Target, an antibiotic biosynthesis monooxygenase from Bifidobacterium (possibly a single domain of it): MQTILTKCRIKPGKEALAHEWMHFLADHLEEGNATLPDEGVYIETWFLSEEPEGLWMYTYTIVDDVEVQQKQFKHSAHTIDDKHKAYMKECVDYDNIVMLKPSVTLGDYSVFGR

Starting binder, a nanobody: QVQLVESGGGSVQPGESLRLSCQASGRSFSDLDMAWYRQAPGKQRELVARILLQSLKFYGDSAWGRFTISRDNTRNTVYLQMTSLNVEDTAVYYCNGNLVDYYIGEITDSYWGRGTQVTVSS

Predicted complex (target, then binder):
Amino acid sequence: MQTILTKCRIKPGKEALAHEWMHFLADHLEEGNATLPDEGVYIETWFLSEEPEGLWMYTYTIVDDVEVQQKQFKHSAHTIDDKHKAYMKECVDYDNIVMLKPSVTLGDYSVFGR
Amino acid sequence: QVQLVESGGGSVQPGESLRLSCQASGRSFSDLDMAWYRQAPGKQRELVARILLQSLKFYGDSAWGRFTISRDNTRNTVYLQMTSLNVEDTAVYYCNGNLVDYYIGEITDSYWGRGTQVTVSS
Repeated sequence: MQTILTKCRIKPGKEALAHEWMHFLADHLEEGNATLPDEGVYIETWFLSEEPEGLWMYTYTIVDDVEVQQKQFKHSAHTIDDKHKAYMKECVDYDNIVMLKPSVTLGDYSVFGR
Repeated sequence: QVQLVESGGGSVQPGESLRLSCQASGRSFSDLDMAWYRQAPGKQRELVARILLQSLKFYGDSAWGRFTISRDNTRNTVYLQMTSLNVEDTAVYYCNGNLVDYYIGEITDSYWGRGTQVTVSS
């Protein structure tokens, strides 16, 4: 089980499209949630943050294995993932992406799996 | 403090494969986020692939589906496996390593290799 936090800059000029992307995910929660078991993802939370250097997107993920997740997402047959990938391609500035390491995690994991 | 040396470039025909290597010397290879960039004649340098913290991979538009980034910390080496090459892949390929402050999420140092030429021609 891995906890992953990434932050990446939204491409300048794509801020409205990034908000549209988040609305797309919110409008399709059942479909989106249904893709997570195939990827071994337990929780995926997305944040948009207006910062002095631009719009940033933070993604908080609890996953079994990030390498497996990335492989499953890359080869996903889910239609919703095609649109998700299109938003990623248009919005994300991968020149400005970093991952933060967890310092400590506290939690009661029993509430997630019964 | 970190030096990056690319190898594995050369001339190939369209449809062929090539594997690039980038070997790091100096301290703390395992602390670097690694990437491959390329620059074709008359074009801006563009991201090809990036690997964060050993495992999280991202690809530029030109590489998606055809190229794979990987790393081997025991050899202080990052790789770019390129398949289905075409003439538009002709460029100088650069290895990049970023040192990141993981508590504030900022790049603090950036290191670049001198590049390796890849030429795809029939």

The site spans a target strand (I97, V98, M99), adjoining loops (Y94, D95, K101), K7 on another strand, and helical residues E67, Q70 and K89. The nanobody meets it with CDR2, CDR3 and part of its framework. Numbering is sequential along each chain, with no antibody scheme, and all replacements are in the binder. Every structure and binding effect here is computed, not measured. Each mutant is made from, and compared with, the best so far, called the working design.

## Mutant 1

Q: What does L56M + Y59G do in CDR2?

A: Predicted binding is greatly reduced. Binder L56 rests against target Q70, while Y59 only grazes target Y94. The mutant cannot be placed reliably, but losing the ring at 59 may loosen the loop.

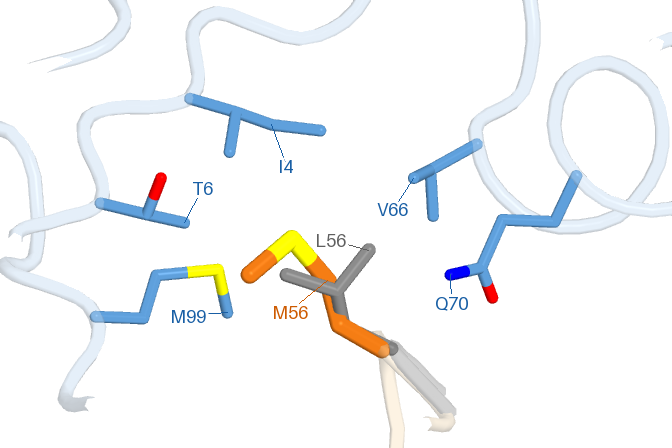
L56M overlaid on the earlier pose near target V66, Q70 and M99, with old side chains gray, new ones orange and target residues blue. Here and below, any dashes link polar atoms that lie close in one sampled model; some don't hold up in repeat predictions, and the text doesn't count them.

## Mutant 2

Q: How does Y102F + Y103R + G105Y fare in CDR3?

A: It sharply reduces predicted binding, leaving no dependable model of the complex. Binder Y102 lies against target K101, Y103 skims target L100 and S103, and the G105 backbone hydrogen-bonds to target K7. A side chain at 105 may disturb that close approach.

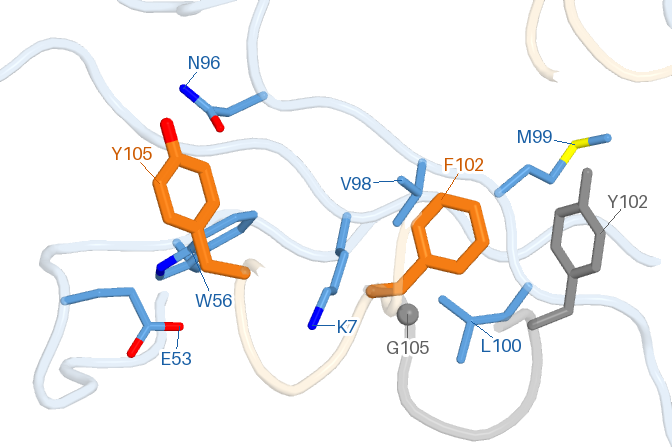
Y102F + G105Y overlaid on the earlier pose near target K7, V98, M99 and L100.

## Mutant 3

Q: What follows from K57T in CDR2 with I104V in CDR3?

A: Predicted binding is improved, and this becomes the working design. Binder position 57 keeps its backbone hydrogen bond to target Q70, while 104 trades a faint touch on target K7 for one on L100. These small changes do not explain the gain.

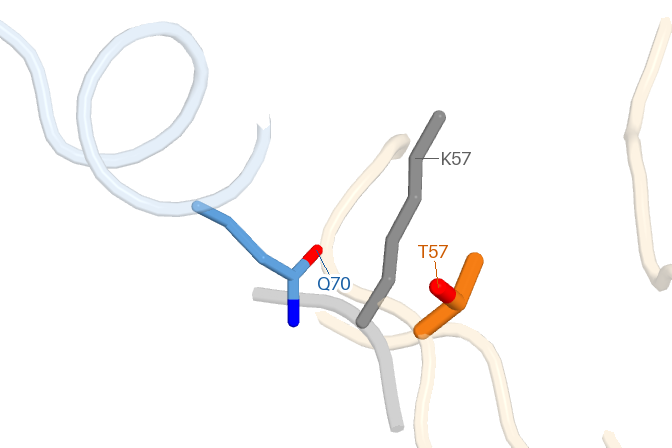
K57T beside target Q70.

## Mutant 4

Q: What is the effect of Q54L + F58Y + Y102H?

A: Predicted binding is improved, and all three replacements carry forward. Binder Q54 had no steady partner, whereas L54 settles against target I4, V66 and M99, a hydrophobic patch suited to leucine. Y58 keeps the ring contacts with target Y94 and I97. In CDR3, H102 retains the backbone-to-backbone hydrogen bond with target K101 and swaps packing on target M99 for a hydrogen bond to its backbone. Both new interactions plausibly help, though neither is isolated.

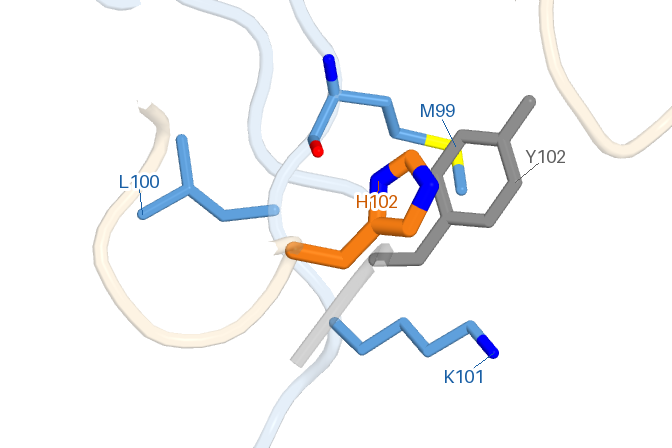
Y102H with target M99, L100 and K101.

## Mutant 5

Q: How does L53F + Y58K + G105S compare?

A: Predicted binding is much reduced, and the binder's placement becomes uncertain. In the working design, L53 touches target M99, Y58 covers target Y94 and I97, and G105 bonds to target K7. Lysine seems a poor substitute for a ring on that nonpolar surface, but the other changes may share the cost.

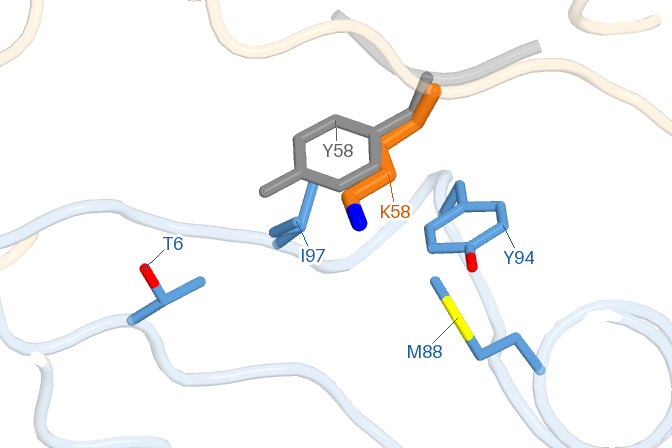
Y58K near target T6, M88, Y94 and I97.

## Mutant 6

Q: What about Y58R + Y59F?

A: Predicted binding is greatly reduced, with no trustworthy arrangement of the pair. Binder position 59, at the edge of target Y94, loses only a hydroxyl. The likelier cause is the charged arginine replacing the ring that meets target Y94 and I97.

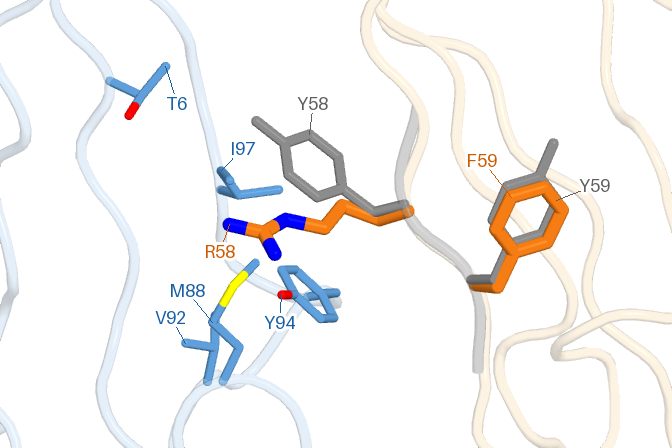
Y58R + Y59F overlaid on the earlier pose near target Y94 and I97.

## Mutant 7

Q: What happens with R50W + L54G?

A: The pair heavily reduces predicted binding. Binder R50 hydrogen-bonds to the target Y94 backbone, which rigid tryptophan may not reach, and glycine has no side chain to offer target I4, V66 and M99. No reliable model emerges to distinguish the two effects.

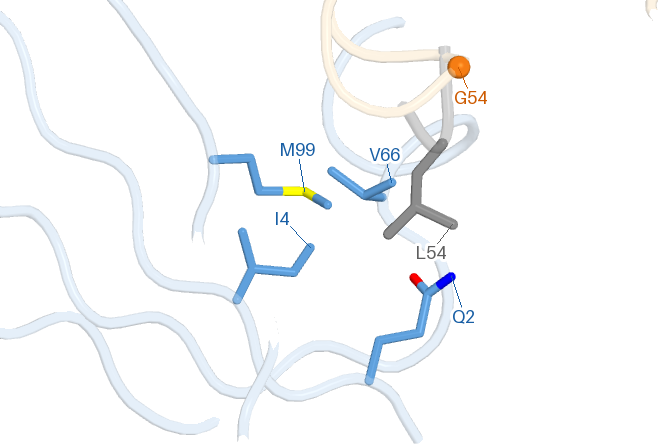
L54G overlaid on the earlier pose near target I4, V66 and M99.

## Mutant 8

Q: What does S55E + L56K do?

A: Predicted binding is sharply reduced, and the fit is unresolved. Binder S55 sits against target E67, so glutamate probably brings like charges together. L56 now contacts target V66, Q70 and M99, mostly nonpolar surroundings that should suit lysine less well.

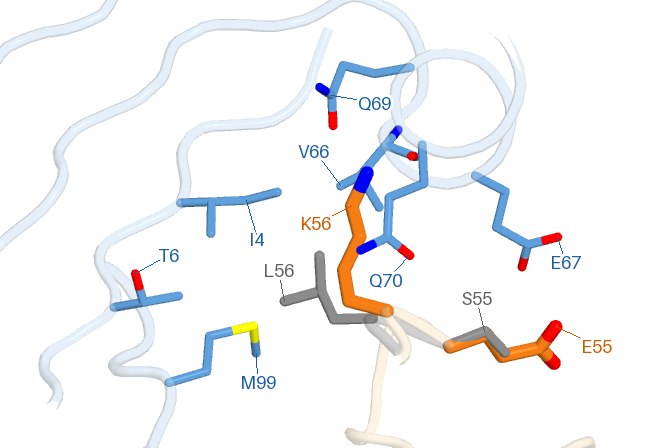
S55E + L56K overlaid on the earlier pose near target V66, E67, Q70 and M99.

## Mutant 9

Q: How does S55G + L56I fare at the same positions?

A: Predicted binding is reduced. Binder G55 hardly reaches target E67, and I56 keeps target V66 and Q70 but loses M99. Binder L52 also leaves target V98, although H102 gains packing on target M99. Thinner CDR2 contact probably accounts for the decline.

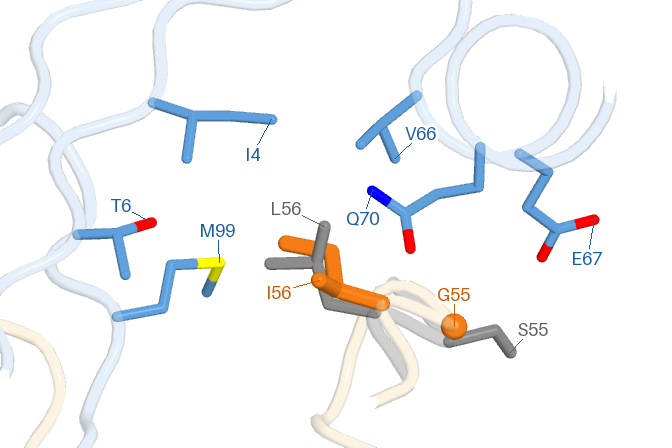
S55G + L56I with target V66, E67, Q70 and M99.

## Mutant 10

Q: What comes of D33N in CDR1 with L52G + L54H?

A: Predicted binding is far lower. Binder N33, like D33, only brushes the target strand. G52 gives up target V98, and H54 leaves the hydrophobic patch for target K101. Other contacts shift, and binder H102 loses both hydrogen bonds, suggesting that the leucines help hold the wider interface in register.

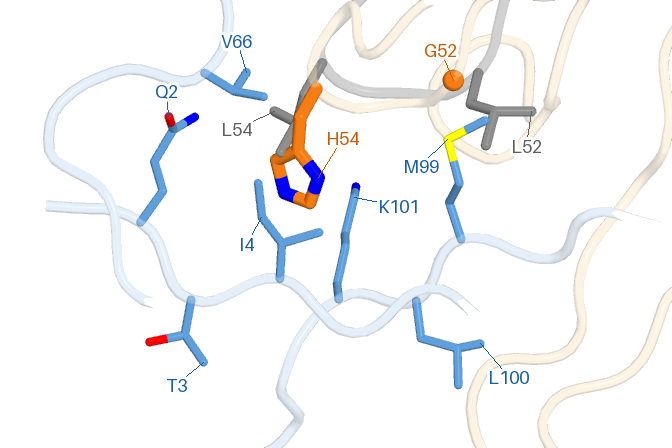
L52G + L54H near target I4, V66, M99 and K101.

## Mutant 11

Q: What is the result of R50F + L54V + Y58G?

A: Predicted binding is greatly reduced, and no convincing complex forms in the model. Phenylalanine's side chain cannot hydrogen-bond to the target Y94 backbone, valine has less reach toward target I4, V66 and M99, and glycine removes the ring from target Y94 and I97. Any of these could matter.

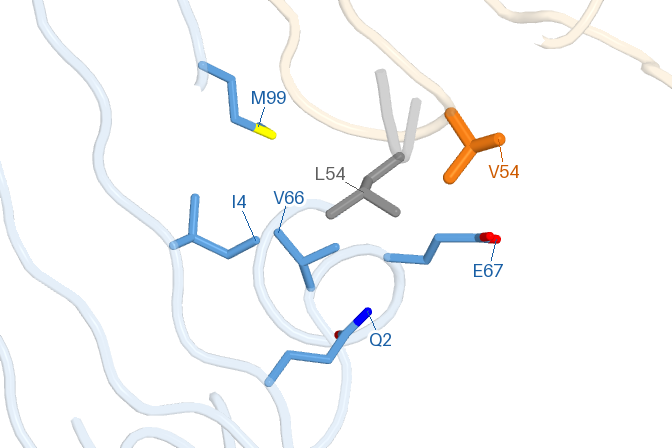
L54V near target I4, V66 and M99.

## Mutant 12

Q: What does L53P + S55N do in CDR2?

A: It improves predicted binding and becomes the working design. Binder P53 stays against target M99 and may stiffen the loop. N55 keeps serine's contact with target E67 and adds a hydrogen bond, a natural pairing of amide and carboxylate. The two contributions cannot be separated.

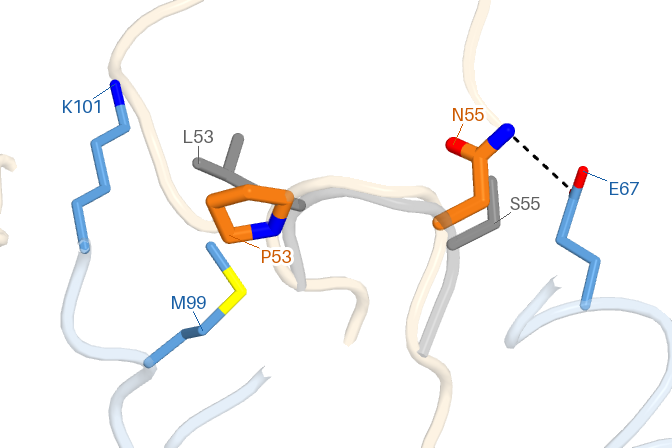
L53P + S55N with target E67, M99 and K101.

## Mutant 13

Q: How does R50Y + T57N + H102M compare?

A: Predicted binding is much reduced, without a credible pose. All three original residues form hydrogen bonds: R50 to the target Y94 backbone, T57 to target Q70 (now by side chain as well as backbone), and H102 to target M99 and K101. The new side chains probably cannot reproduce that geometry.

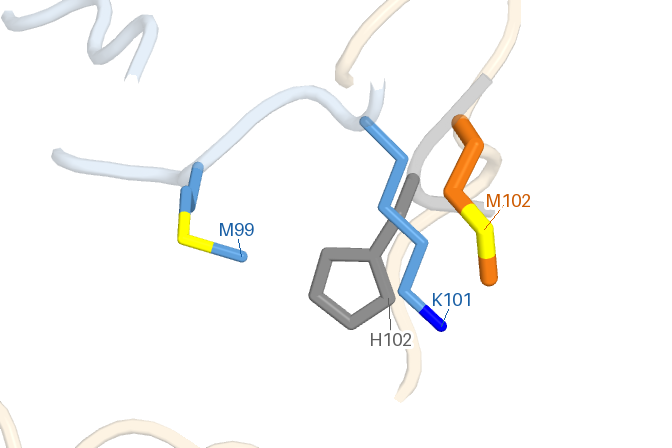
H102M overlaid on the earlier pose near target M99 and K101.

## Mutant 14

Q: What happens with N55Y + G105V?

A: Predicted binding is sharply reduced. Binder Y55 still touches target E67 and V105 presses on target K7 and L100, but both positions lose their hydrogen bonds. Binder L52 also leaves target I97 and V98, and D61 leaves target K89. Added bulk appears to shift the binder, and new packing elsewhere does not compensate.

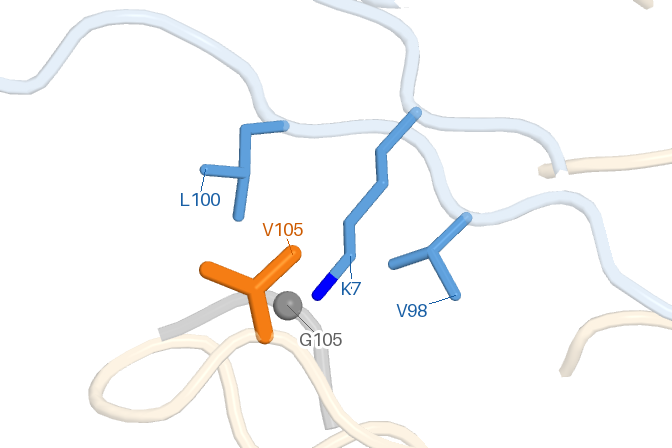
G105V with target K7, V98 and L100.

## Mutant 15

Q: What is the effect of N55H + H102P?

A: A large reduction in predicted binding follows, with no dependable placement. Histidine at 55 may not match asparagine's bond to target E67. Proline at 102 lacks both a polar side chain and a backbone NH, which would likely disrupt the pairing with target M99 and K101.

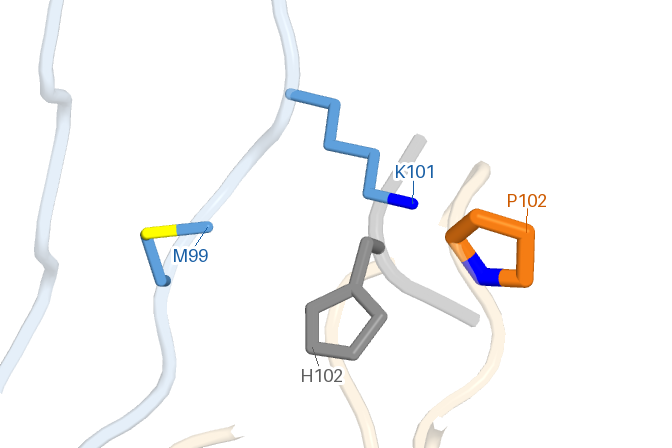
H102P overlaid on the earlier pose near target M99 and K101.

## Mutant 16

Q: How does L52Y + Y58L + Y103L fare?

A: Predicted binding is greatly reduced. Binder Y52 bonds to the target I97 backbone and touches M99, but stops packing against I97 and V98. L58 keeps target I97 without Y94, and L103 loses tyrosine's contact with target K101. Binder P53, L54 and H102 also shed interactions, so one new hydrogen bond seems insufficient compensation.

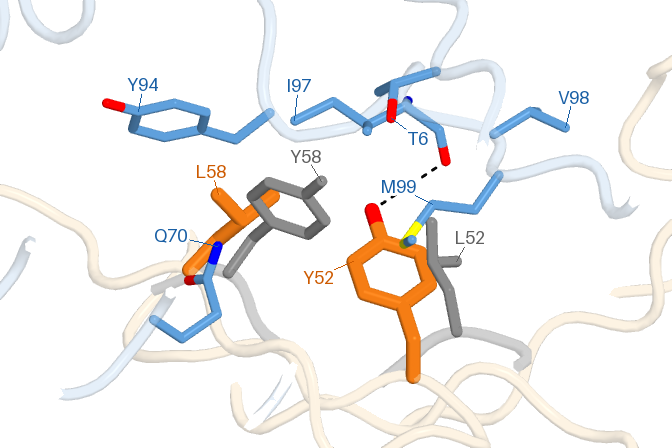
L52Y + Y58L near target Y94, I97, V98 and M99.

## Mutant 17

Q: What does P53I + L54N + H102Y do?

A: Predicted binding is heavily reduced. Binder I53 and N54 both touch target M99, but polar N54 loses target I4. Y102 keeps the backbone pairing with target K101 while losing the bond to M99. Binder L52 and Y103 lose their packing too. This fits a preference for L54 and H102 without isolating either.

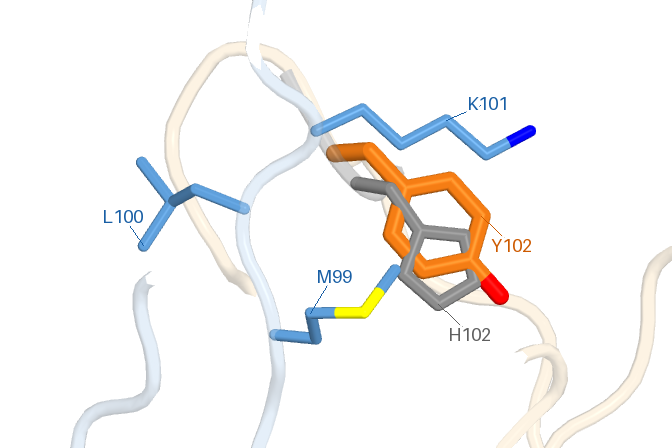
H102Y with target M99, L100 and K101.

## What the target asks of a binder

The best design is mutant 12, carrying L53P + Q54L + S55N + K57T + F58Y + Y102H + I104V: QVQLVESGGGSVQPGESLRLSCQASGRSFSDLDMAWYRQAPGKQRELVARILPLNLTYYGDSAWGRFTISRDNTRNTVYLQMTSLNVEDTAVYYCNGNLVDHYVGEITDSYWGRGTQVTVSS

Its predicted binding is greatly improved over the start, with moderate confidence in the modelled interface.

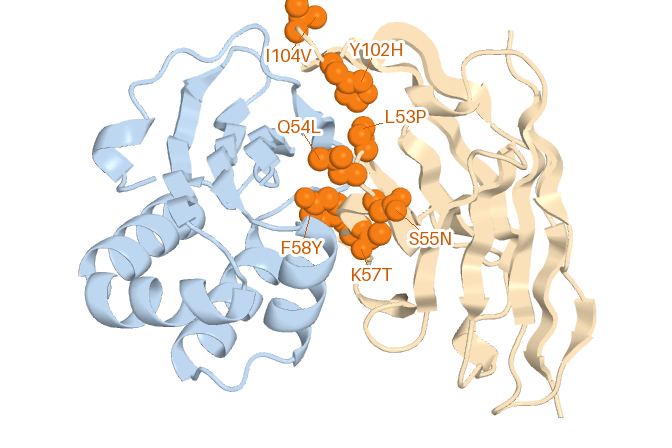
The final complex, target pale blue and binder pale orange, with side chains that differ from the start as orange spheres.

The predictions favor a nonpolar CDR2 surface: L52 on target I97 and V98, P53 and L54 around target M99 and I4, L56 on target V66 and Q70, and an aromatic ring at 58 on target Y94 and I97. Around it they favor well-placed hydrogen bonds, from R50 to the target Y94 backbone, N55 to target E67, T57 to target Q70, H102 to target M99 and K101, and the G105 backbone to target K7. Framework Y37 and L47, never varied, meet target D95 and Y94.

The predictions disfavor charge at binder 56 or 58, glutamate facing target E67, smaller or polar residues at 54, aromatics at 50, and any of the side chains tried at 105. Because every mutant combines replacements, each of these preferences remains an inference.